The site on this target, a DUF2267 domain-containing protein from Actinomycetes, is a largely helical surface crowded with glutamates and aspartates, with threonines, a few basic residues and small nonpolar patches among them. A binder must cover it while making up for the water that these charged and polar groups lose. Here the binder is a nanobody. All structures and binding outcomes are predictions, with no measured affinities behind them.

Target sequence: MDYPTFLAAVRERGHYDRAEAERVTTAVVGTLGDRLAPGTAGNLADQLPAELSETLNDARALPRDWGVREFVHHVAETTGDDERTAEAHTRTVLSVLAQQIGGGELDKTLSQLPSGYADLFGVAELR

Starting nanobody, the first running best: EVQLVESGGGLVQPGGSLRLSCAASGRTDNIFVMAWYRQAPGKGRELVAGITRRGITYYADSVKGRFTISRDNAKNTLYLQMNSLRPEDTAVYYCVARGMVRSSSGGLSLIVRTYWGQGTLVTVSS

Backbone model:
């Protein structure tokens, strides 16, 4: 899937305009890159549009030991939204991402994360 | 672009205190987090403390209760107050900022970019 198609899916799912979809996508993907081990982030990035790969691989400024609440908090600080809105952003972007990557790579990614992350990725919806 | 200049490093005895400063300049309006990293001899860089745009702070376990990160938004300056210093705190300390910018590589995609200062040496020694 190319980047414009990815953003269109985010726009539709989140009811965003183009600029907001781009900002929200970059914030969530950047936060995901901060949370994941470099090898896992790199493998995930290989299945994503190059524009998202750059953001996913460039993160490393913050601690990586986050549960779901801390993850959402970092998204909120990146976007400037409150935490409830940031949680919606997170669910929207991660659900689109989960639909675009192979099930094996999604499983590897989730295996490195606390169980609450599966809900953020919308795993039940994929079935 | 963002430029970061650290100051305040030096030699201090165990148990002593030191305050690091980092002046940020350039296009700072898109910065969403600032942080201090350190690198001890023979080791990799590690996060010491971070502060977000809304003022939420984070600390490495090894410095909690001893170090305080703060920011003066009017001066675009980041601080690290280091108390109860130990020899293991000896390192080069780096100021770090992260922001959202447009990529210069085709498409003008929005990306996260990380900026690093030059570092300031802190030595804790009897």
């Amino acid at each position: 899937m190319d980047y414009p198609t990815f953003l269109a899916a985010v726009r539709e799912r989140g009811h965003y305009d183009r600029a907001e979809a781009e900002r929200v996508t970059t914030a969530v993907v950047g936060t995901l890159g901060d949370r994941l081990a470099p090898g896992t982030a790199g493998n995930l990035a290989d299945q994503l549009p190059a524009e998202l790969s750059e953001t996913l691989n460039d993160a490393r400024a913050l601690p990586r030991d986050w549960g779901v609440r801390e993850f959402v908090h970092h998204v909120a600080e990146t976007t400037g939204d409150d935490e409830r809105t940031a949680e919606a952003h997170t669910r929207t972007v991660l659900s689109v991402l989960a639909q675009q990557i192979g099930g094996g790579e999604l499983d590897k990614t989730l295996s490195q994360l606390p169980s609450g992350y599966a809900d953020l990725f919308g795993v039940a919806e994929l079935r | 672009e963002v430029q970061l200049v650290e100051s305040g490093g030096g030699l201090v005895q165990p148990g002593g205190s030191l305050r690091l400063s980092c002046a940020a300049s350039g296009r700072t309006d898109n910065i969403f987090v600032m942080a201090w990293y350190r690198q001890a001899p023979g080791k990799g860089r590690e996060l010491v403390a971070g502060i977000t745009r809304r003022g939420i702070t984070y600390y490495a376990d090894s410095v909690k209760g001893r170090f305080t990160i703060s920011r003066d938004n009017a001066k675009n300056t980041l601080y690290l107050q280091m108390n109860s210093l130990r020899p293991e705190d000896t390192a080069v300390y780096y100021c770090v900022a992260r922001g959202m910018v447009r990529s210069s590589s085709g498409g003008l995609s929005l990306i996260v970019r990380t900026y690093w200062g030059q570092g300031t040496l802190v030595t804790v020694s009897s």

Residues are numbered sequentially along each chain, not by an antibody scheme, and every change is in the binder.

## Candidate 1: Met100Gln

Met100, in CDR3, rests against Thr26 and Ala27 on a target helix. With glutamine in its place, the predicted effect is strongly negative. No reliable binding pose emerges, so there are no new contacts to inspect. Glutamine has a similar reach, which suggests that its polar amide is a poor match for these methyl groups.

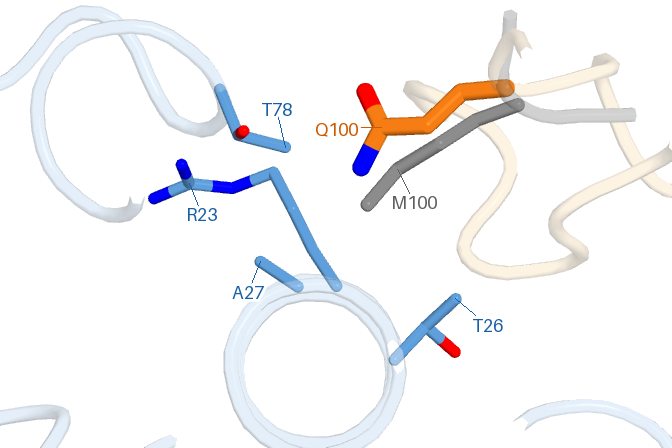
Met100Gln beside target Arg23, Thr26 and Ala27, with the old side chain gray, the new one orange and target residues blue. In every panel, a dashed line is a polar contact in that particular model; the text goes by what most predictions agree on, which may be fewer bonds.

## Candidate 2: Phe32Arg/Arg54Leu

Phe32 in CDR1 lies against target Thr78, while Arg54 in CDR2 forms a salt bridge with target Glu77 and a hydrogen bond to the Asp81 backbone. The modelled interface deteriorates sharply, and the binder cannot be placed with confidence. Adding charge at a packing contact and removing it from an ion pair could each be costly.

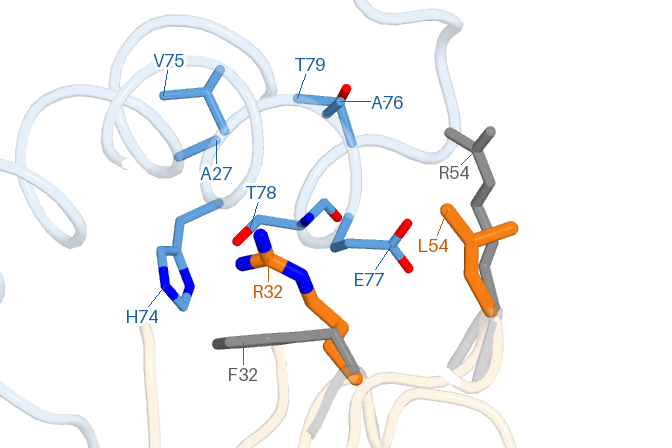
Phe32Arg/Arg54Leu laid onto the earlier design's pose, near target Glu77 and Thr78.

## Candidate 3: Phe32Val/Arg54Tyr/Leu110Met

These changes alter the same contacts with target Thr78 and Glu77, along with CDR3's Leu110, which sits against target Glu22, Arg23 and Thr26. The result is a large negative predicted effect, without a dependable pose. Lost aromatic bulk and lost charge are plausible causes, but no single change can be blamed.

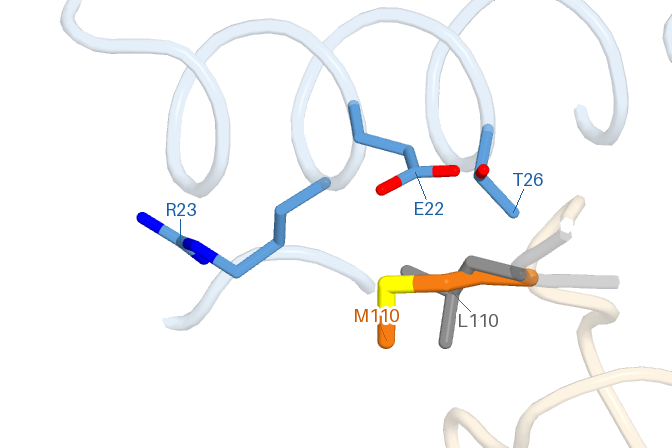
Leu110Met beside target Glu22, Arg23 and Thr26.

## Candidate 4: Arg54Gly/Ile56Val/Arg102Ser

Arg54 pairs with target Glu77, its CDR2 neighbour Ile56 touches target His73, and Arg102 in CDR3 pairs with target Glu22. The modelled interface deteriorates. Val56 keeps its contact, but Gly54 only grazes Glu77 and Ser102 has no lasting partner. Binder Met100 gains target Arg23, while Ile111 loses target Glu54. The missing salt bridges are the likeliest cause.

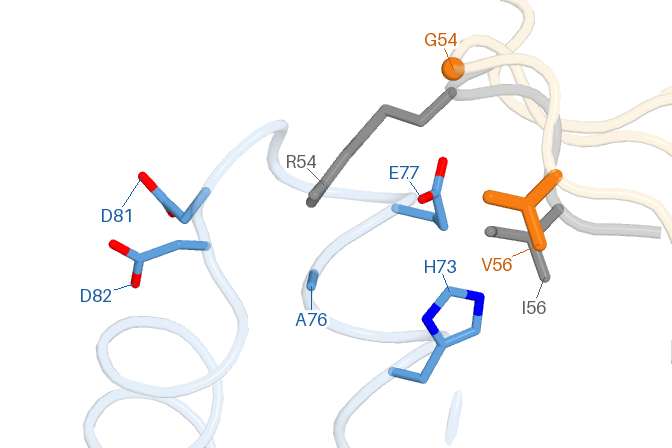
Arg54Gly/Ile56Val near target His73, Glu77 and Asp81.

## Candidate 5: Ser109Ala

Ser109 in CDR3 lies against target Glu51, and alanine removes its hydroxyl. The predicted effect is positive, making this the running best. Ala109 touches target Tyr3 as well as Glu51, and binder Arg98 gains a salt bridge to target Asp58. A plain methyl group may fit beside the tyrosine more comfortably than a hydroxyl does.

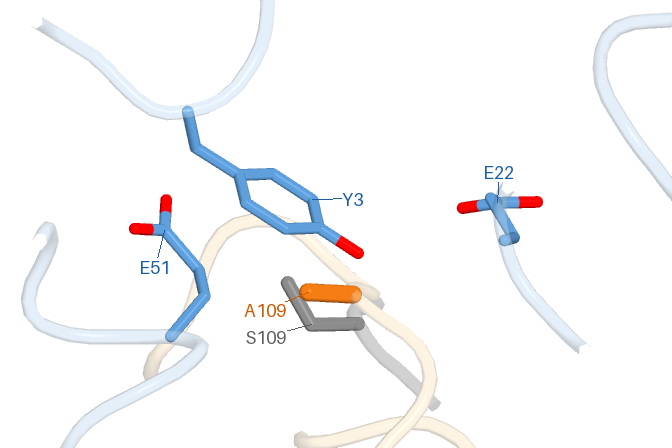
Ser109Ala with target Tyr3, Glu22 and Glu51.

## Candidate 6: Ala109Arg/Ile111Val

The newly adopted Ala109 meets target Tyr3 and Glu51, and nearby Ile111 leans on target Glu54. The modelled interface is essentially unchanged, so the running best stays. Arg109 keeps the same partners, whereas the shorter Val111 only brushes the target. With CDR2 contacts also shifting, small gains and losses may cancel.

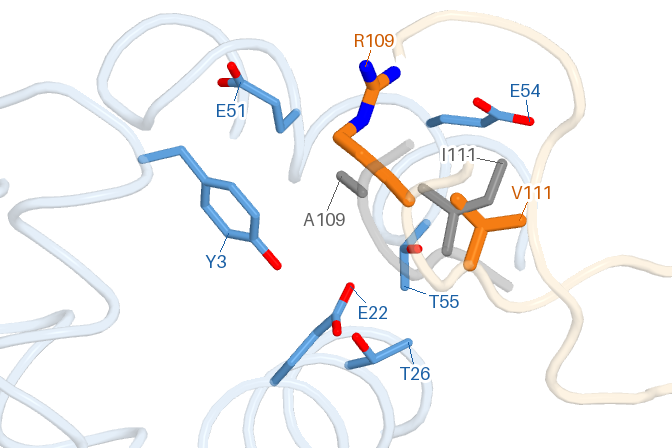
Ala109Arg/Ile111Val near target Tyr3, Glu51, Glu54 and Thr55.

## Candidate 7: Arg98Ile

Arg98, at the start of CDR3, bridges to target Asp34 and Asp58 and lies along Ala59 and Ala61. With isoleucine, the modelled interface deteriorates severely. No trustworthy pose remains. A branched hydrocarbon probably suits this acidic patch badly because it offers neither charge nor side-chain hydrogen bonds.

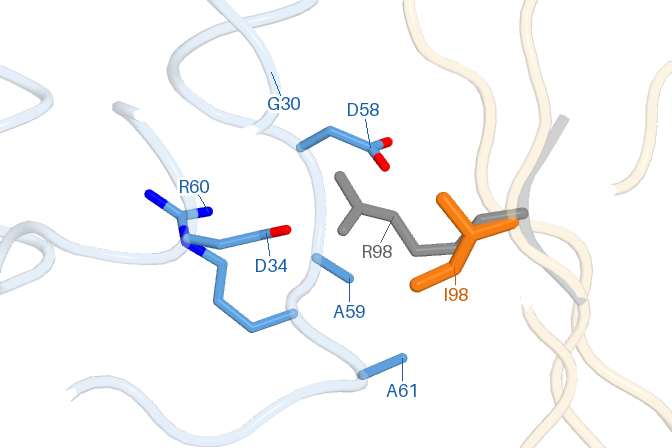
Arg98Ile laid onto the earlier design's pose, near target Asp34, Asp58 and Ala61.

## Candidate 8: Leu110Lys

Leu110 covers target Glu22, Arg23 and Thr26, and its backbone hydrogen-bonds to that threonine. Lysine has a strongly negative predicted effect, leaving the binder's placement uncertain. Although a glutamate is close, so is an arginine, and the leucine seems to serve by packing against the carbon portions of these side chains.

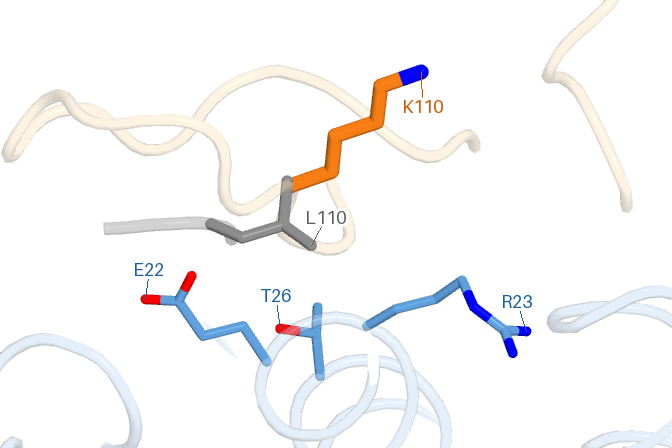
Leu110Lys with target Glu22, Arg23 and Thr26.

## Candidate 9: Ser103His/Ala109Val/Ile111Asp

Within CDR3, Ser103 skims target Glu54, Ile111 rests on it, and Ala109 contacts target Tyr3 and Glu51. The predicted effect is negative and large, and no convincing pose results. Repulsion between Asp111 and the target's Glu54 is a reasonable suspect, though the added bulk at the other positions could also matter.

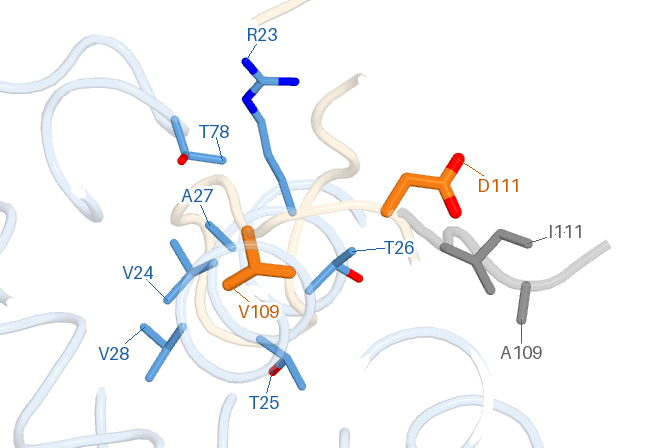
Ala109Val/Ile111Asp laid onto the earlier design's pose, with target Arg23, Thr26 and Ala27.

## Candidate 10: Ile56Ser/Val112Ile

In the running best, Ile56 touches target Glu77, while Val112 in CDR3 meets target Thr55 through packing and a backbone hydrogen bond. The modelled interface improves, and both changes are carried forward. Those contacts persist, Ser56 adds a hydrogen bond to target His73, and Ile112 reaches target Thr26. Either gain may outweigh the contacts lost by binder Val33, Arg53 and Leu110.

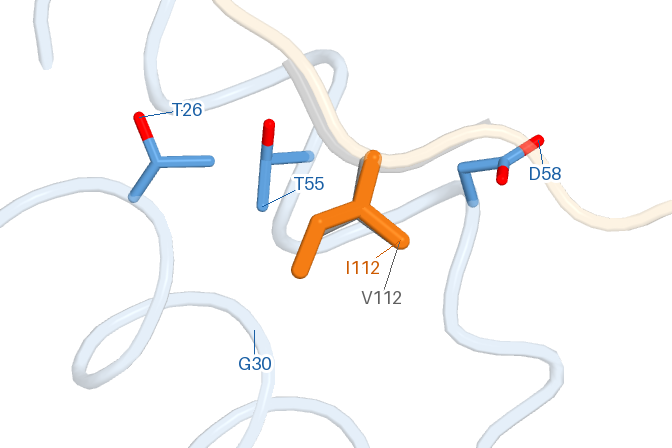
Val112Ile near target Thr26, Gly30 and Thr55.

## Candidate 11: Arg54Asp/Ile111Leu

Arg54 now hydrogen-bonds to the backbone of target Ala76, Gly80 and Asp81 besides pairing with Glu77, and Ile111 still contacts target Glu54. The modelled interface deteriorates greatly. Asp54 gives up the arginine's side-chain bonds and sets a negative charge beside Glu77. Leu111 keeps its contact, although Ile112 loses its hydrogen bond to target Thr55. Charge reversal is the more likely cause.

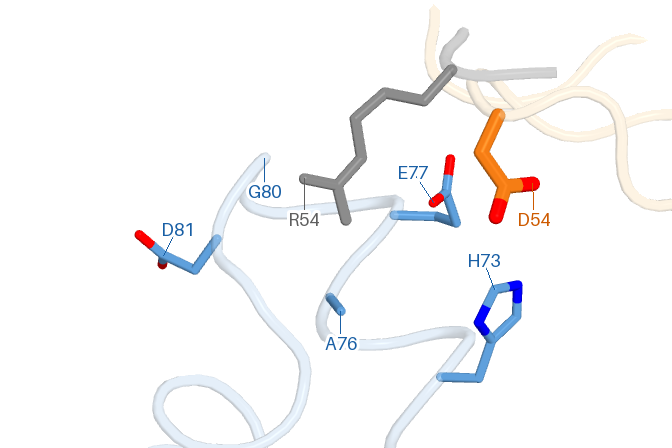
Arg54Asp among target Ala76, Glu77, Gly80 and Asp81.

## Candidate 12: Phe32Tyr/Met100Glu/Ile112Leu

Phe32 sits on target Thr78, Met100 spans target Arg23, Thr26 and Ala27, and Ile112 contacts target Thr26 and Thr55. Together the changes have a strongly negative predicted effect. Tyr32 and Leu112 retain their partners, but Glu100 makes only glancing contact with Arg23. This points to lost packing at position 100, although contacts with target His73 and His74 also disappear.

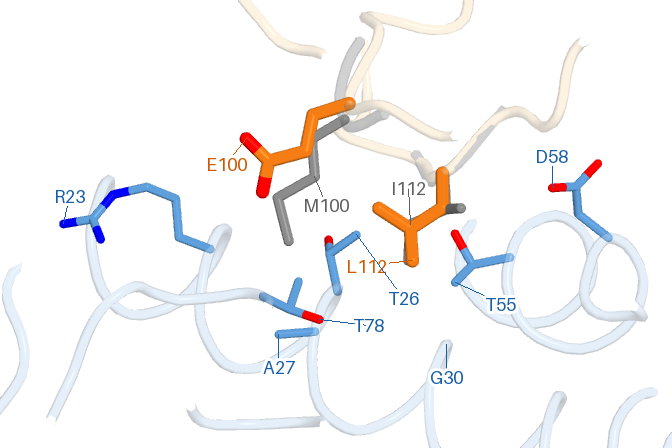
Met100Glu/Ile112Leu near target Arg23, Thr26, Ala27 and Thr55.

## Candidate 13: Met100Ser

Here Met100 alone is shortened where it covers target Arg23, Thr26 and Ala27. The modelled interface deteriorates steeply. Ser100 makes no sustained contact with the target, apparently being too short and polar for the patch. Taken with the glutamine result, this suggests that nonpolar character matters as well as reach.

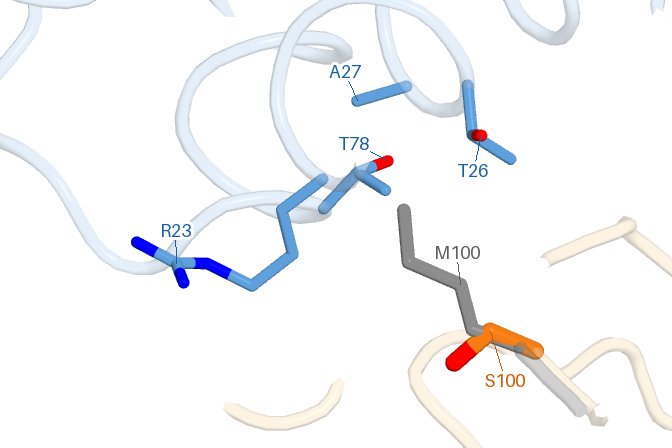
Met100Ser beside target Arg23, Thr26 and Ala27.

## Candidate 14: Gly106Ser

Gly106 lies in CDR3 without a regular partner on the target. The predicted effect of serine is about neutral, and the change is not kept. Ser106 comes only lightly against target Glu51 and Glu54, while binder Tyr58 loses target His74. The position is probably too peripheral for a small side chain to matter.

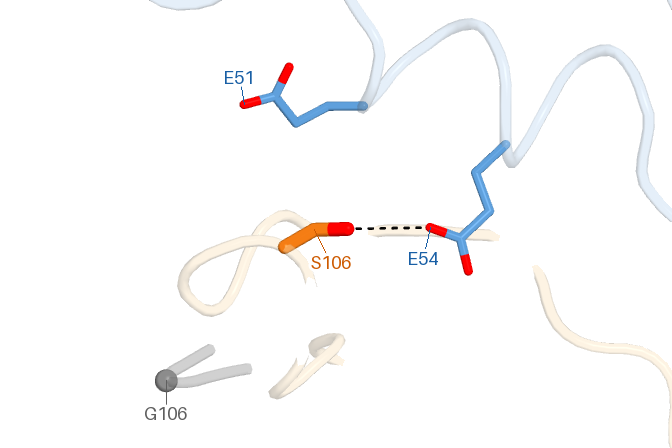
Gly106Ser near target Glu51 and Glu54, with the old binder laid onto the new pose.

## Candidate 15: Thr52Val/Arg54Lys/Arg98Ser

Thr52 in CDR2 hydrogen-bonds to target Glu77, Arg54 forms a salt bridge with it, and Arg98 pairs with target Asp34. The predicted effect is negative. Val52 and Lys54 still touch Glu77 but lack those polar bonds, and Ser98 trades its salt bridge for a hydrogen bond to the target's Ala61 backbone. New packing by binder Val33 and Ile112 appears insufficient to compensate.

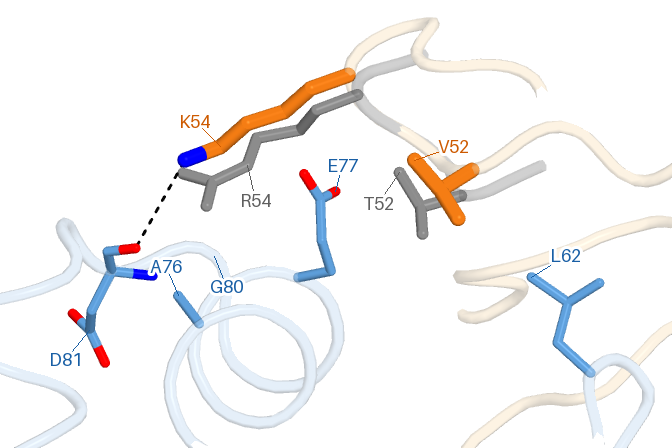
Thr52Val/Arg54Lys near target Glu77, Gly80 and Asp81.

## Candidate 16: Val33Leu/Tyr58Phe/Arg98Lys

Val33 in CDR1 has no stable contact, Tyr58 in CDR2 touches target His74, and Arg98 pairs with target Asp34. The modelled interface improves, and this becomes the running best. Phe58 nestles among target Leu62, Pro63, Trp66 and His74, Lys98 preserves the salt bridge, and Leu33 just grazes His74. Broader aromatic packing may explain the gain, though it is not tested alone. Binder Asp61 also comes close to the like-charged target Asp65.

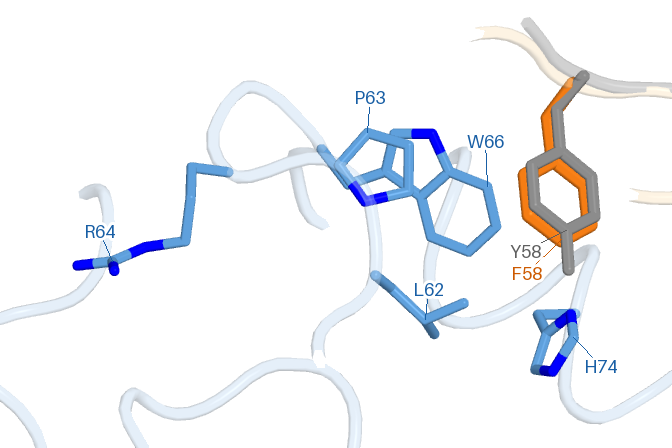
Tyr58Phe among target Leu62, Pro63, Trp66 and His74.

## The resulting design

Candidate 16 is the best overall, carrying Val33Leu/Ile56Ser/Tyr58Phe/Arg98Lys/Ser109Ala/Val112Ile. Its modelled interface improves greatly on the start and is predicted with confidence.

Final sequence: EVQLVESGGGLVQPGGSLRLSCAASGRTDNIFLMAWYRQAPGKGRELVAGITRRGSTFYADSVKGRFTISRDNAKNTLYLQMNSLRPEDTAVYYCVAKGMVRSSSGGLALIIRTYWGQGTLVTVSS

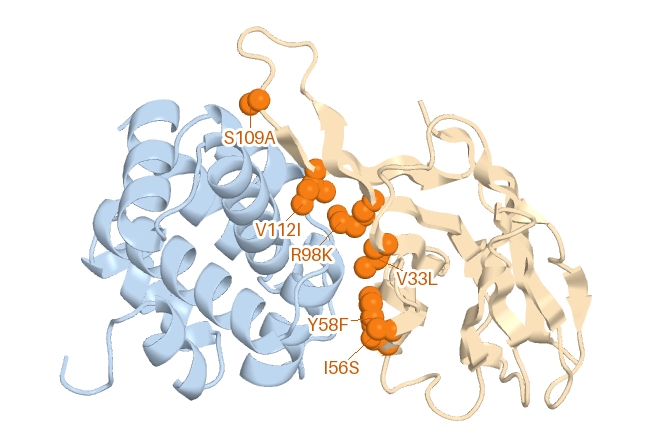
The whole final complex, with the target pale blue, the binder pale orange and side chains that differ from the start as orange spheres.

## What this target wants

The predictions favor positive charges placed at particular target carboxylates: binder Arg54 at Glu77, arginine or lysine at position 98 facing Asp34, and probably Arg102 at Glu22. Every candidate that replaces Arg54 fares worse, even with lysine, although other changes always accompany it. Small hydroxyl side chains suit the neighbouring positions, with Thr52 bonding to target Glu77 and Ser56 to target His73.

Between these polar anchors, the predictions favor nonpolar packing. Met100 and Leu110, against the target helix around Thr26, have the firmest support from single changes, and alanine is preferred to serine at 109. Ile112 by target Thr55 and Phe58 by target Trp66 are supported only in combination, as is keeping Phe32 on target Thr78.

The changes to avoid, on these predictions, are polar residues at 100, lysine at 110, isoleucine at 98, and probably acidic residues at 54 or 111. Acidic as the site is, positive charge appears useful where it forms a specific pair, and a poor trade for an established packing contact.